The target is a flavin reductase domain FMN-binding protein from Gammaproteobacteria.

Target sequence: MFTNGVSVIITGTNDDYKAMSIAWVSQVEKRHLIVSAPKGAIATNLLLKHQLFSVNELGLGQEGIAKQFGGKDCIKNPITSPAKIKLTEHNVPIIVNCCSSTICKVINVVEINEQVLITAGIIDTIDGLQMSPLIFNKAAYFK

Starting minibinder sequence: GDKELEKEIDEFLDKFEKDAIKHGLMSEDFIKALTKLLKKMKSPPQMQKFMKKLMASNLTLHEILKYLMYFLVLFANGGNPDSAIKSIQ

Folding the sequences together gives this model.
Amino acid sequence: MFTNGVSVIITGTNDDYKAMSIAWVSQVEKRHLIVSAPKGAIATNLLLKHQLFSVNELGLGQEGIAKQFGGKDCIKNPITSPAKIKLTEHNVPIIVNCCSSTICKVINVVEINEQVLITAGIIDTIDGLQMSPLIFNKAAYFK
Amino acid sequence: GDKELEKEIDEFLDKFEKDAIKHGLMSEDFIKALTKLLKKMKSPPQMQKFMKKLMASNLTLHEILKYLMYFLVLFANGGNPDSAIKSIQ
Repeated sequence: MFTNGVSVIITGTNDDYKAMSIAWVSQVEKRHLIVSAPKGAIATNLLLKHQLFSVNELGLGQEGIAKQFGGKDCIKNPITSPAKIKLTEHNVPIIVNCCSSTICKVINVVEINEQVLITAGIIDTIDGLQMSPLIFNKAAYFK
Repeated sequence: GDKELEKEIDEFLDKFEKDAIKHGLMSEDFIKALTKLLKKMKSPPQMQKFMKKLMASNLTLHEILKYLMYFLVLFANGGNPDSAIKSIQ
């Protein structure tokens, strides 16, 4: 069975950011990520406009953050607190205290069906808390 | 030479599509769209070099999907796909 982590992409500024939970992030080389994001989503459009974004890998217990940003199928327990956002030196917001945050710059984009595939260069990686990654299990999702 | 290789590429992508849909790696529509695009680009030397390495590999279905998407994003925009080719061991 195929298993993905849950991440939140964030783009924009501290006062005017857009964020979206995604399940498709993969590192492909030391310095590149592939991201799949829904075509036409507000966060996707803003990401493509700014060309800079963060990928914030969530940990176990952060299901509420995933739901806050559109991960609706991840949540069966009450959400206890919203994500805390801070602006980095790269002027890209990140989630405080997730597993890790990666600052990314868009390199290439291809649309496939209802998704946008994005290859991004890694500018910086900001360590978060050491915790187990939040896993999106497709089999549990499709009972 | 390469008409034979193009046929092998089509067959590999057909088997991949069937297996990927069966195992629910992505939506059926996404997988079909991905393989359709890749089949249209089976003639260029870089695509043939990439596919030869991929077909000879012992990669999992998930890894195959990852490399197919990586190649597509690099090559479809007129970029250099060498990173995708090199990333296959």

All structures and binding outcomes described here are computed, and none has been measured.

The H62F variant scores about level with the starting design and is not kept. In the binder's fourth helix, histidine lies against target F2 and W24, while phenylalanine keeps W24 and trades F2 for N4. Binder Y70 gains a hydrogen bond to target E29 but leaves I34. Either ring seems able to cover the tryptophan.

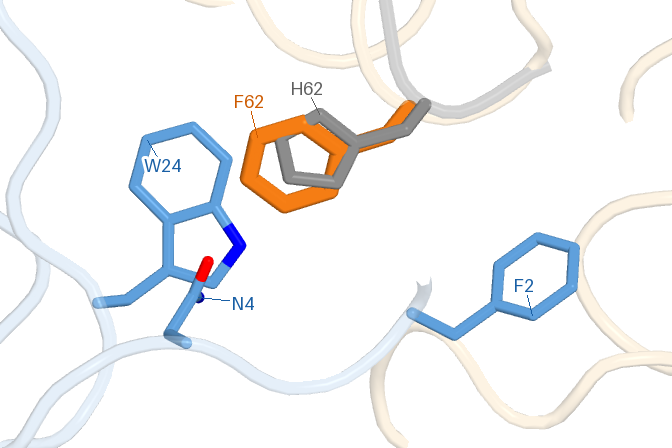
H62F beside target F2, N4 and W24, with the old side chain in gray, the new one in orange and target residues in blue. In every panel, a dashed line is a polar contact in that particular model; the discussion ignores those that don't recur across predictions.

V73N, also in helix 4, leaves predicted binding essentially unchanged and is set aside. Valine rests on target strand residues N108, V110, L117 and T119. Asparagine stays against N108 and V110 and forms hydrogen bonds with N108, T119 and the L117 backbone. Binder F30 loses target L117 and binder L72 loses target V110, so the polar gains may be offset by lost hydrophobic contact.

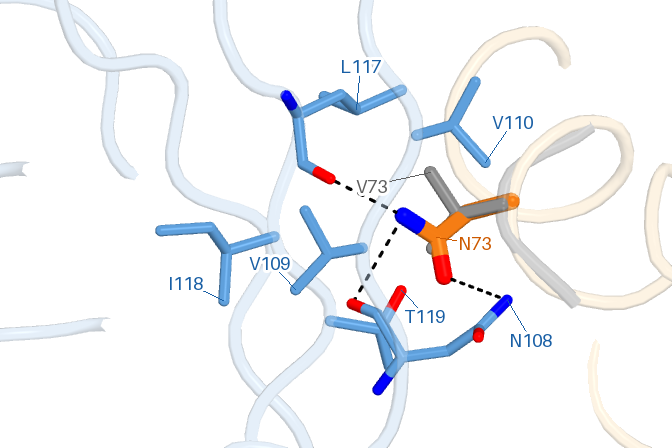
V73N among target N108, V110, L117 and T119.

F30W is a poorer predicted binder than the starting design. From helix 2, phenylalanine covers target I112, Q115 and L117. The tryptophan variant cannot be placed reliably on the target, so its contacts are unknown, but the larger ring may not fit this patch.

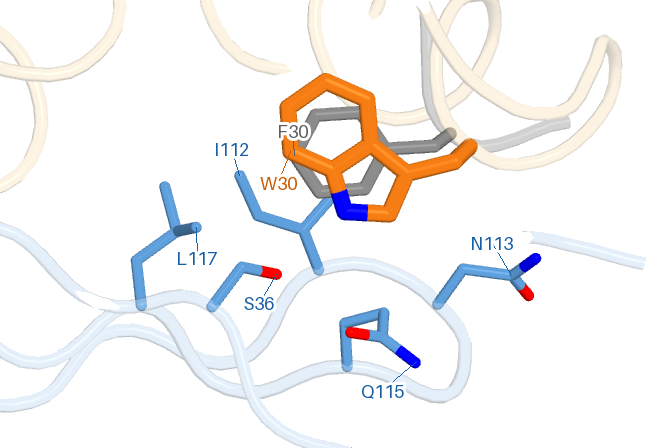
F30W near target I112, Q115 and L117.

L37E scores above the starting design and becomes the running best. Leucine in helix 2 only grazes target I112, whereas glutamate lies against it, presumably through its methylene groups. Binder Y70 and S83 both gain hydrogen bonds to target E29, although Y70 leaves I34. The benefit may therefore come partly from a shift in the wider interface.

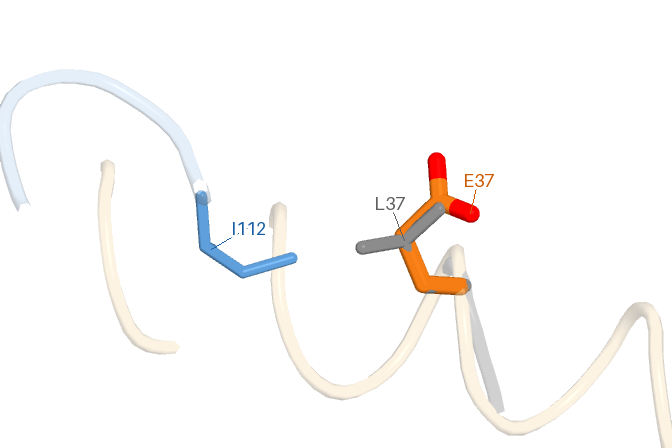
L37E next to target I112.

By the score, A76D is inferior to the running best. Alanine in helix 4 hardly reaches target V110. Aspartate makes fuller contact with it, and binder V73 adds target V109. A carboxylate beside a hydrophobic side chain probably gives up water without finding a polar partner, a cost the added contact does not repay.

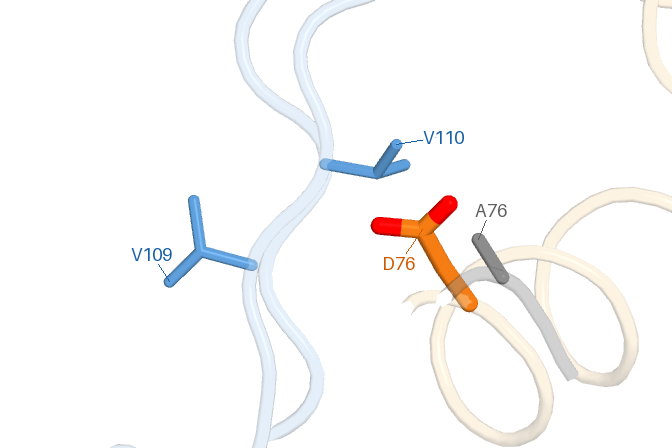
A76D beside target V109 and V110.

S27T scores much the same as the running best and is not adopted. This binder loop serine brushes target N113, and threonine has no persistent partner on the target. The position appears to contribute little.

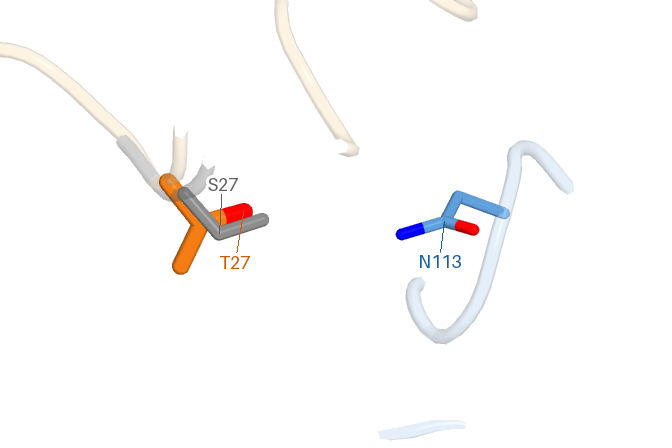
S27T near target N113.

With L25V, in the same loop, the score again shows no real change, and leucine stays. Leucine leans on target F2, while the shorter valine loses that contact and only skims W24. The F2 contact from this position seems dispensable.

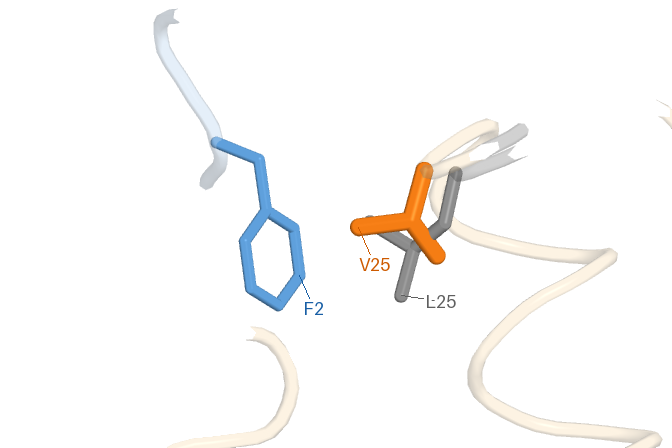
L25V near target F2.

L72V is a far better predicted binder and takes over as the running best, which now carries L37E/L72V. Leucine in helix 4 presses against target V110 and I112, valine meets both only lightly, and binder N77 gains contact with target N108. These contacts do not readily explain so large a gain. One possibility is that the smaller side chain relieves crowding and lets the helix settle against the strand.

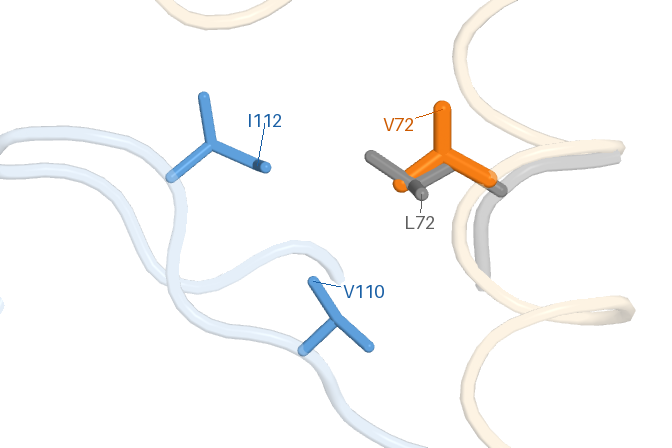
L72V facing target V110 and I112.

F30V scores below the running best. Of phenylalanine's three target partners, valine retains Q115 and loses both hydrophobic ones, I112 and L117. Binder M26 also leaves target Q115, though binder M69 picks up target I34. Valine is probably too short to span the patch.

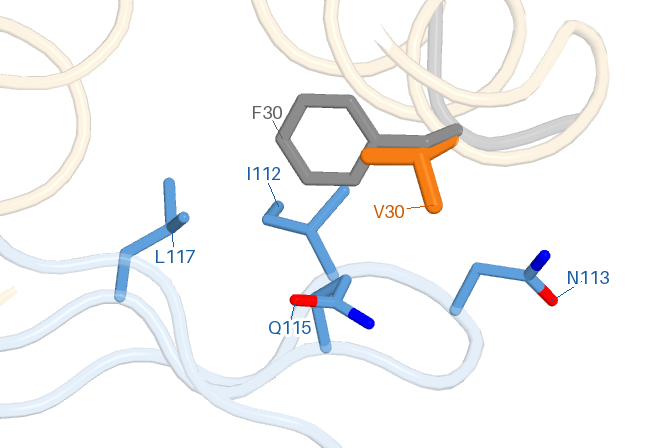
F30V with target I112, Q115 and L117.

The E37P variant is inferior by the score. Glutamate's contact with target I112 disappears, and proline makes no lasting contact in its place. Proline also removes the charge and lacks a backbone amide hydrogen, so it may disturb helix 2.

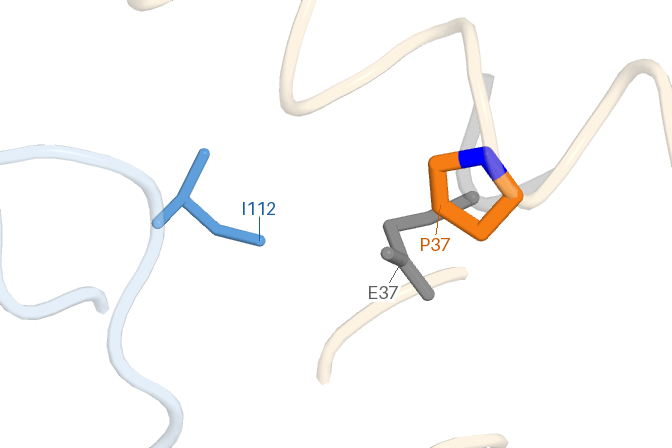
E37P next to target I112.

A33M falls far below the running best in score. Alanine in helix 2 sits at the edge of contact with target I112 and N113, and methionine reaches both. However, binder M26 loses target Q115 and binder N77 loses target N108. The longer side chain may act as a wedge, making local contacts at the expense of others.

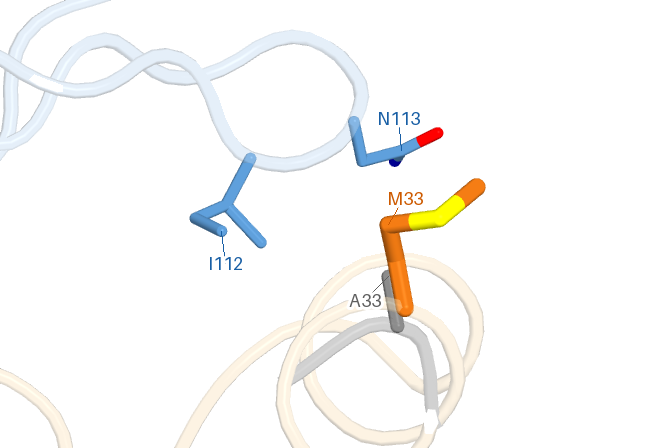
A33M against target I112 and N113.

M26R is neither a better nor a poorer predicted binder, and methionine is retained. In this loop position, both side chains lie along target W24 and Q115. Arginine adds hydrogen bonds to target S36 and Q115, and binder M69 gains target I34. Hydrogen bonds are lost from binder L25 to target W24, from binder K66 to the target Q27 backbone and from binder Y70 to target E29, so the exchanges plausibly cancel.

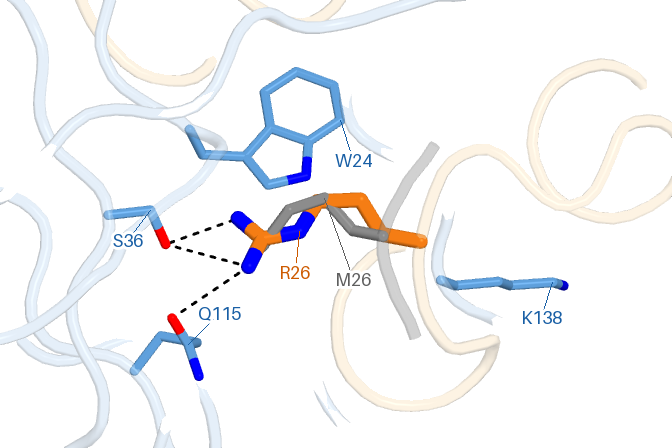
M26R with target W24, S36 and Q115.

E37K scores below the running best. Lysine contacts target I112 just as glutamate does, but binder K66 loses its bond to the target Q27 backbone and binder N77 leaves target N108. Reaching I112 is evidently not enough. Since glutamate outscores leucine, proline and lysine, its negative charge may matter, although the contacts show no charged partner for it.

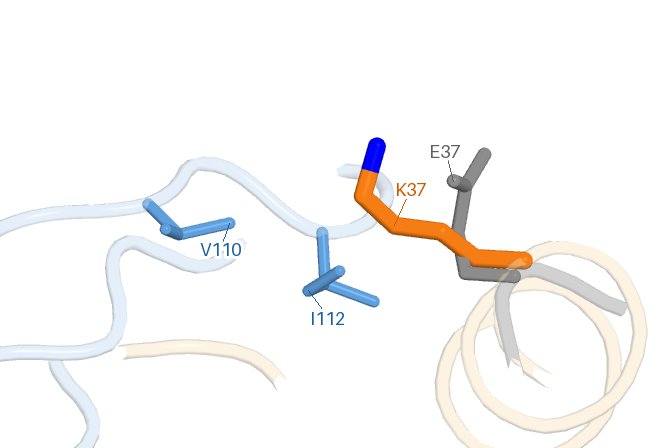
E37K near target V110 and I112.

L65K is a much poorer predicted binder. Both side chains reach target W24 from helix 4, but with lysine the binder loses hydrogen bonds from L25 to target W24 and from H62 to target N4, along with the contact between binder M26 and target Q115. A charge in the largely hydrophobic cluster around the tryptophan probably unsettles its neighbours.

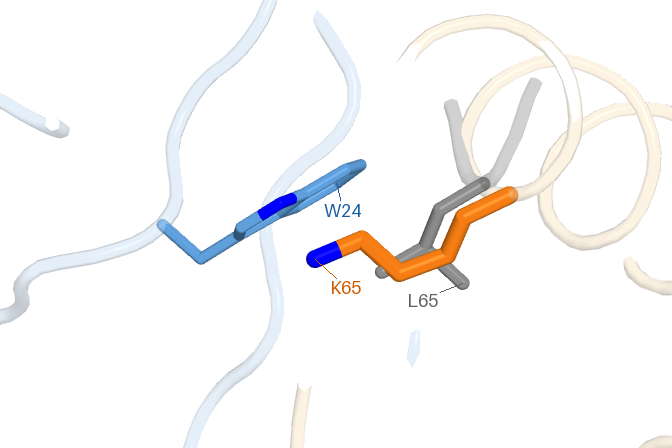
L65K against target W24.

F30Y proves far inferior by the score. Tyrosine keeps target I112 and Q115 but loses L117, and binder E37 comes away from target I112. The added hydroxyl may be too bulky or too polar for the site. Together with the tryptophan and valine variants, this suggests a close fit to phenylalanine.

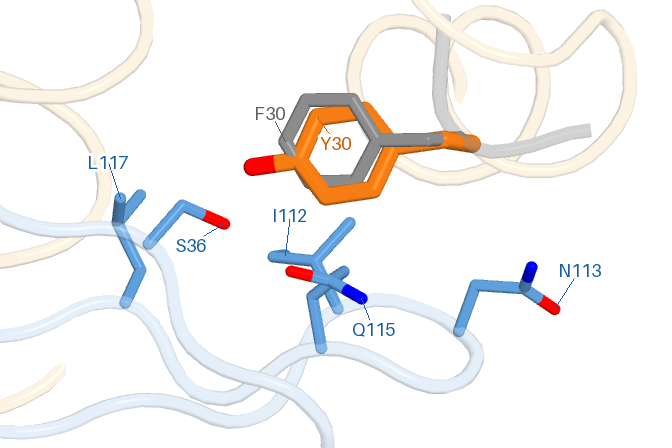
F30Y with target I112, Q115 and L117.

M69Y scores far below the running best. Methionine in helix 4 bridges target W24 and L117, whereas the tyrosine variant yields no dependable bound arrangement from which to read contacts. A rigid ring may be unable to follow a space that the flexible methionine fills.

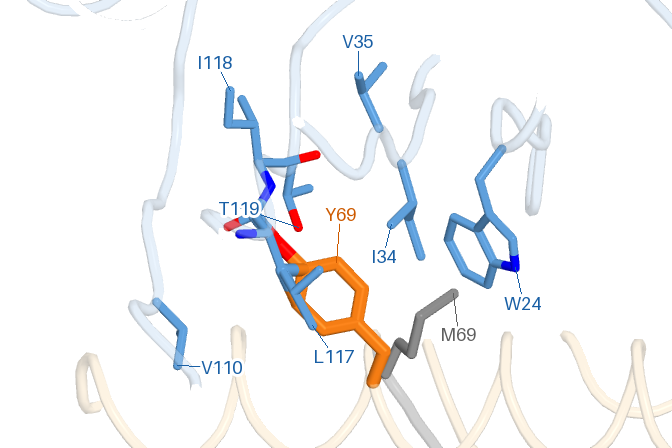
M69Y among target W24, I34, V110 and L117.

A84V is superior by the score and is carried forward. Alanine in helix 5 scarcely meets target loop residue E29, and valine sits against it. Binder Y67, M69 and Y70 gain contacts with target V28, I34 and H32, respectively. Binder Y70 no longer rests against target E29, and binder N77 loses its bond to the target V109 backbone. The modest added bulk appears to improve the fit around this loop and its flanking strands.

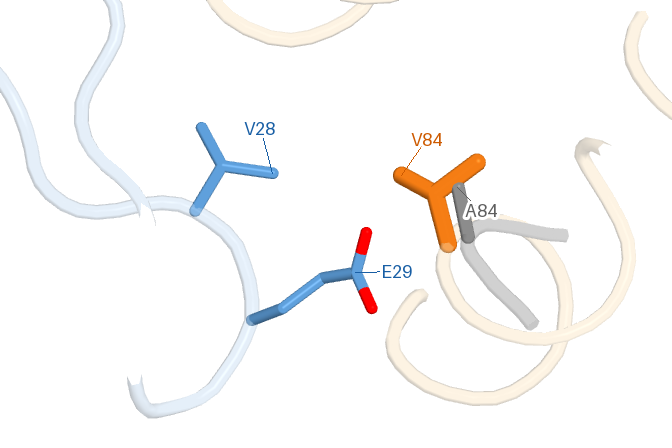
A84V beside target V28 and E29.

The best design overall carries L37E/L72V/A84V. It is a far better predicted binder than the starting design, and its interface is modelled with confidence.

Final sequence: GDKELEKEIDEFLDKFEKDAIKHGLMSEDFIKALTKELKKMKSPPQMQKFMKKLMASNLTLHEILKYLMYFVVLFANGGNPDSVIKSIQ

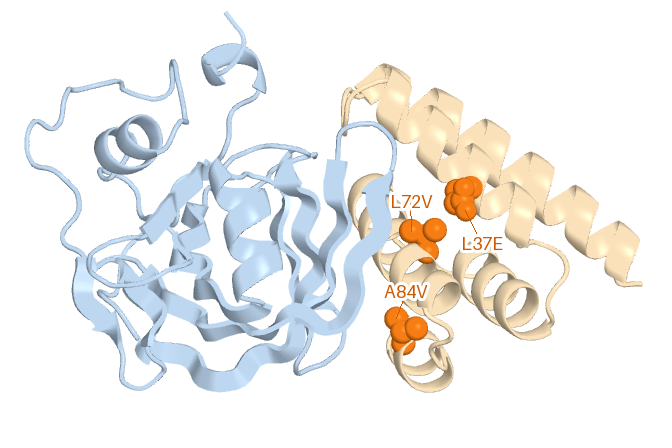
The final complex, with the target in pale blue, the binder in pale orange and side chains that differ from the start as orange spheres.

For this target, the predictions favor a closely fitted hydrophobic core. Binder F30 covers target I112, Q115 and L117, while binder L65 and M69 meet target W24, with M69 extending to I34 and L117. These positions do best with phenylalanine, leucine and methionine, respectively. Binder V73 lies across target N108 to V110, L117 and T119, and a hydrogen-bonding asparagine served equally well there when tried in the starting design.

Facing target V110, I112 and N113, the predictions favor small, nonpolar side chains on the binder: valine at 72 and alanine at 33 and 76. Glutamate is preferred at binder position 37. Around target Q27 to H32, the binder's K66, Y70 and S83 supply hydrogen bonds, its Y67 covers target V28, and its V84 backs onto target E29. Binder positions 25, 26, 27 and 62 each tolerate the replacement tried, without gain.

The changes to avoid on the binder are tryptophan, tyrosine or valine at 30, tyrosine at 69, a long side chain at 33, lysine at 65, aspartate at 76, and proline or lysine at 37. Extra contacts or hydrogen bonds alone do not reliably improve predicted binding, particularly when neighbouring interactions are lost in exchange.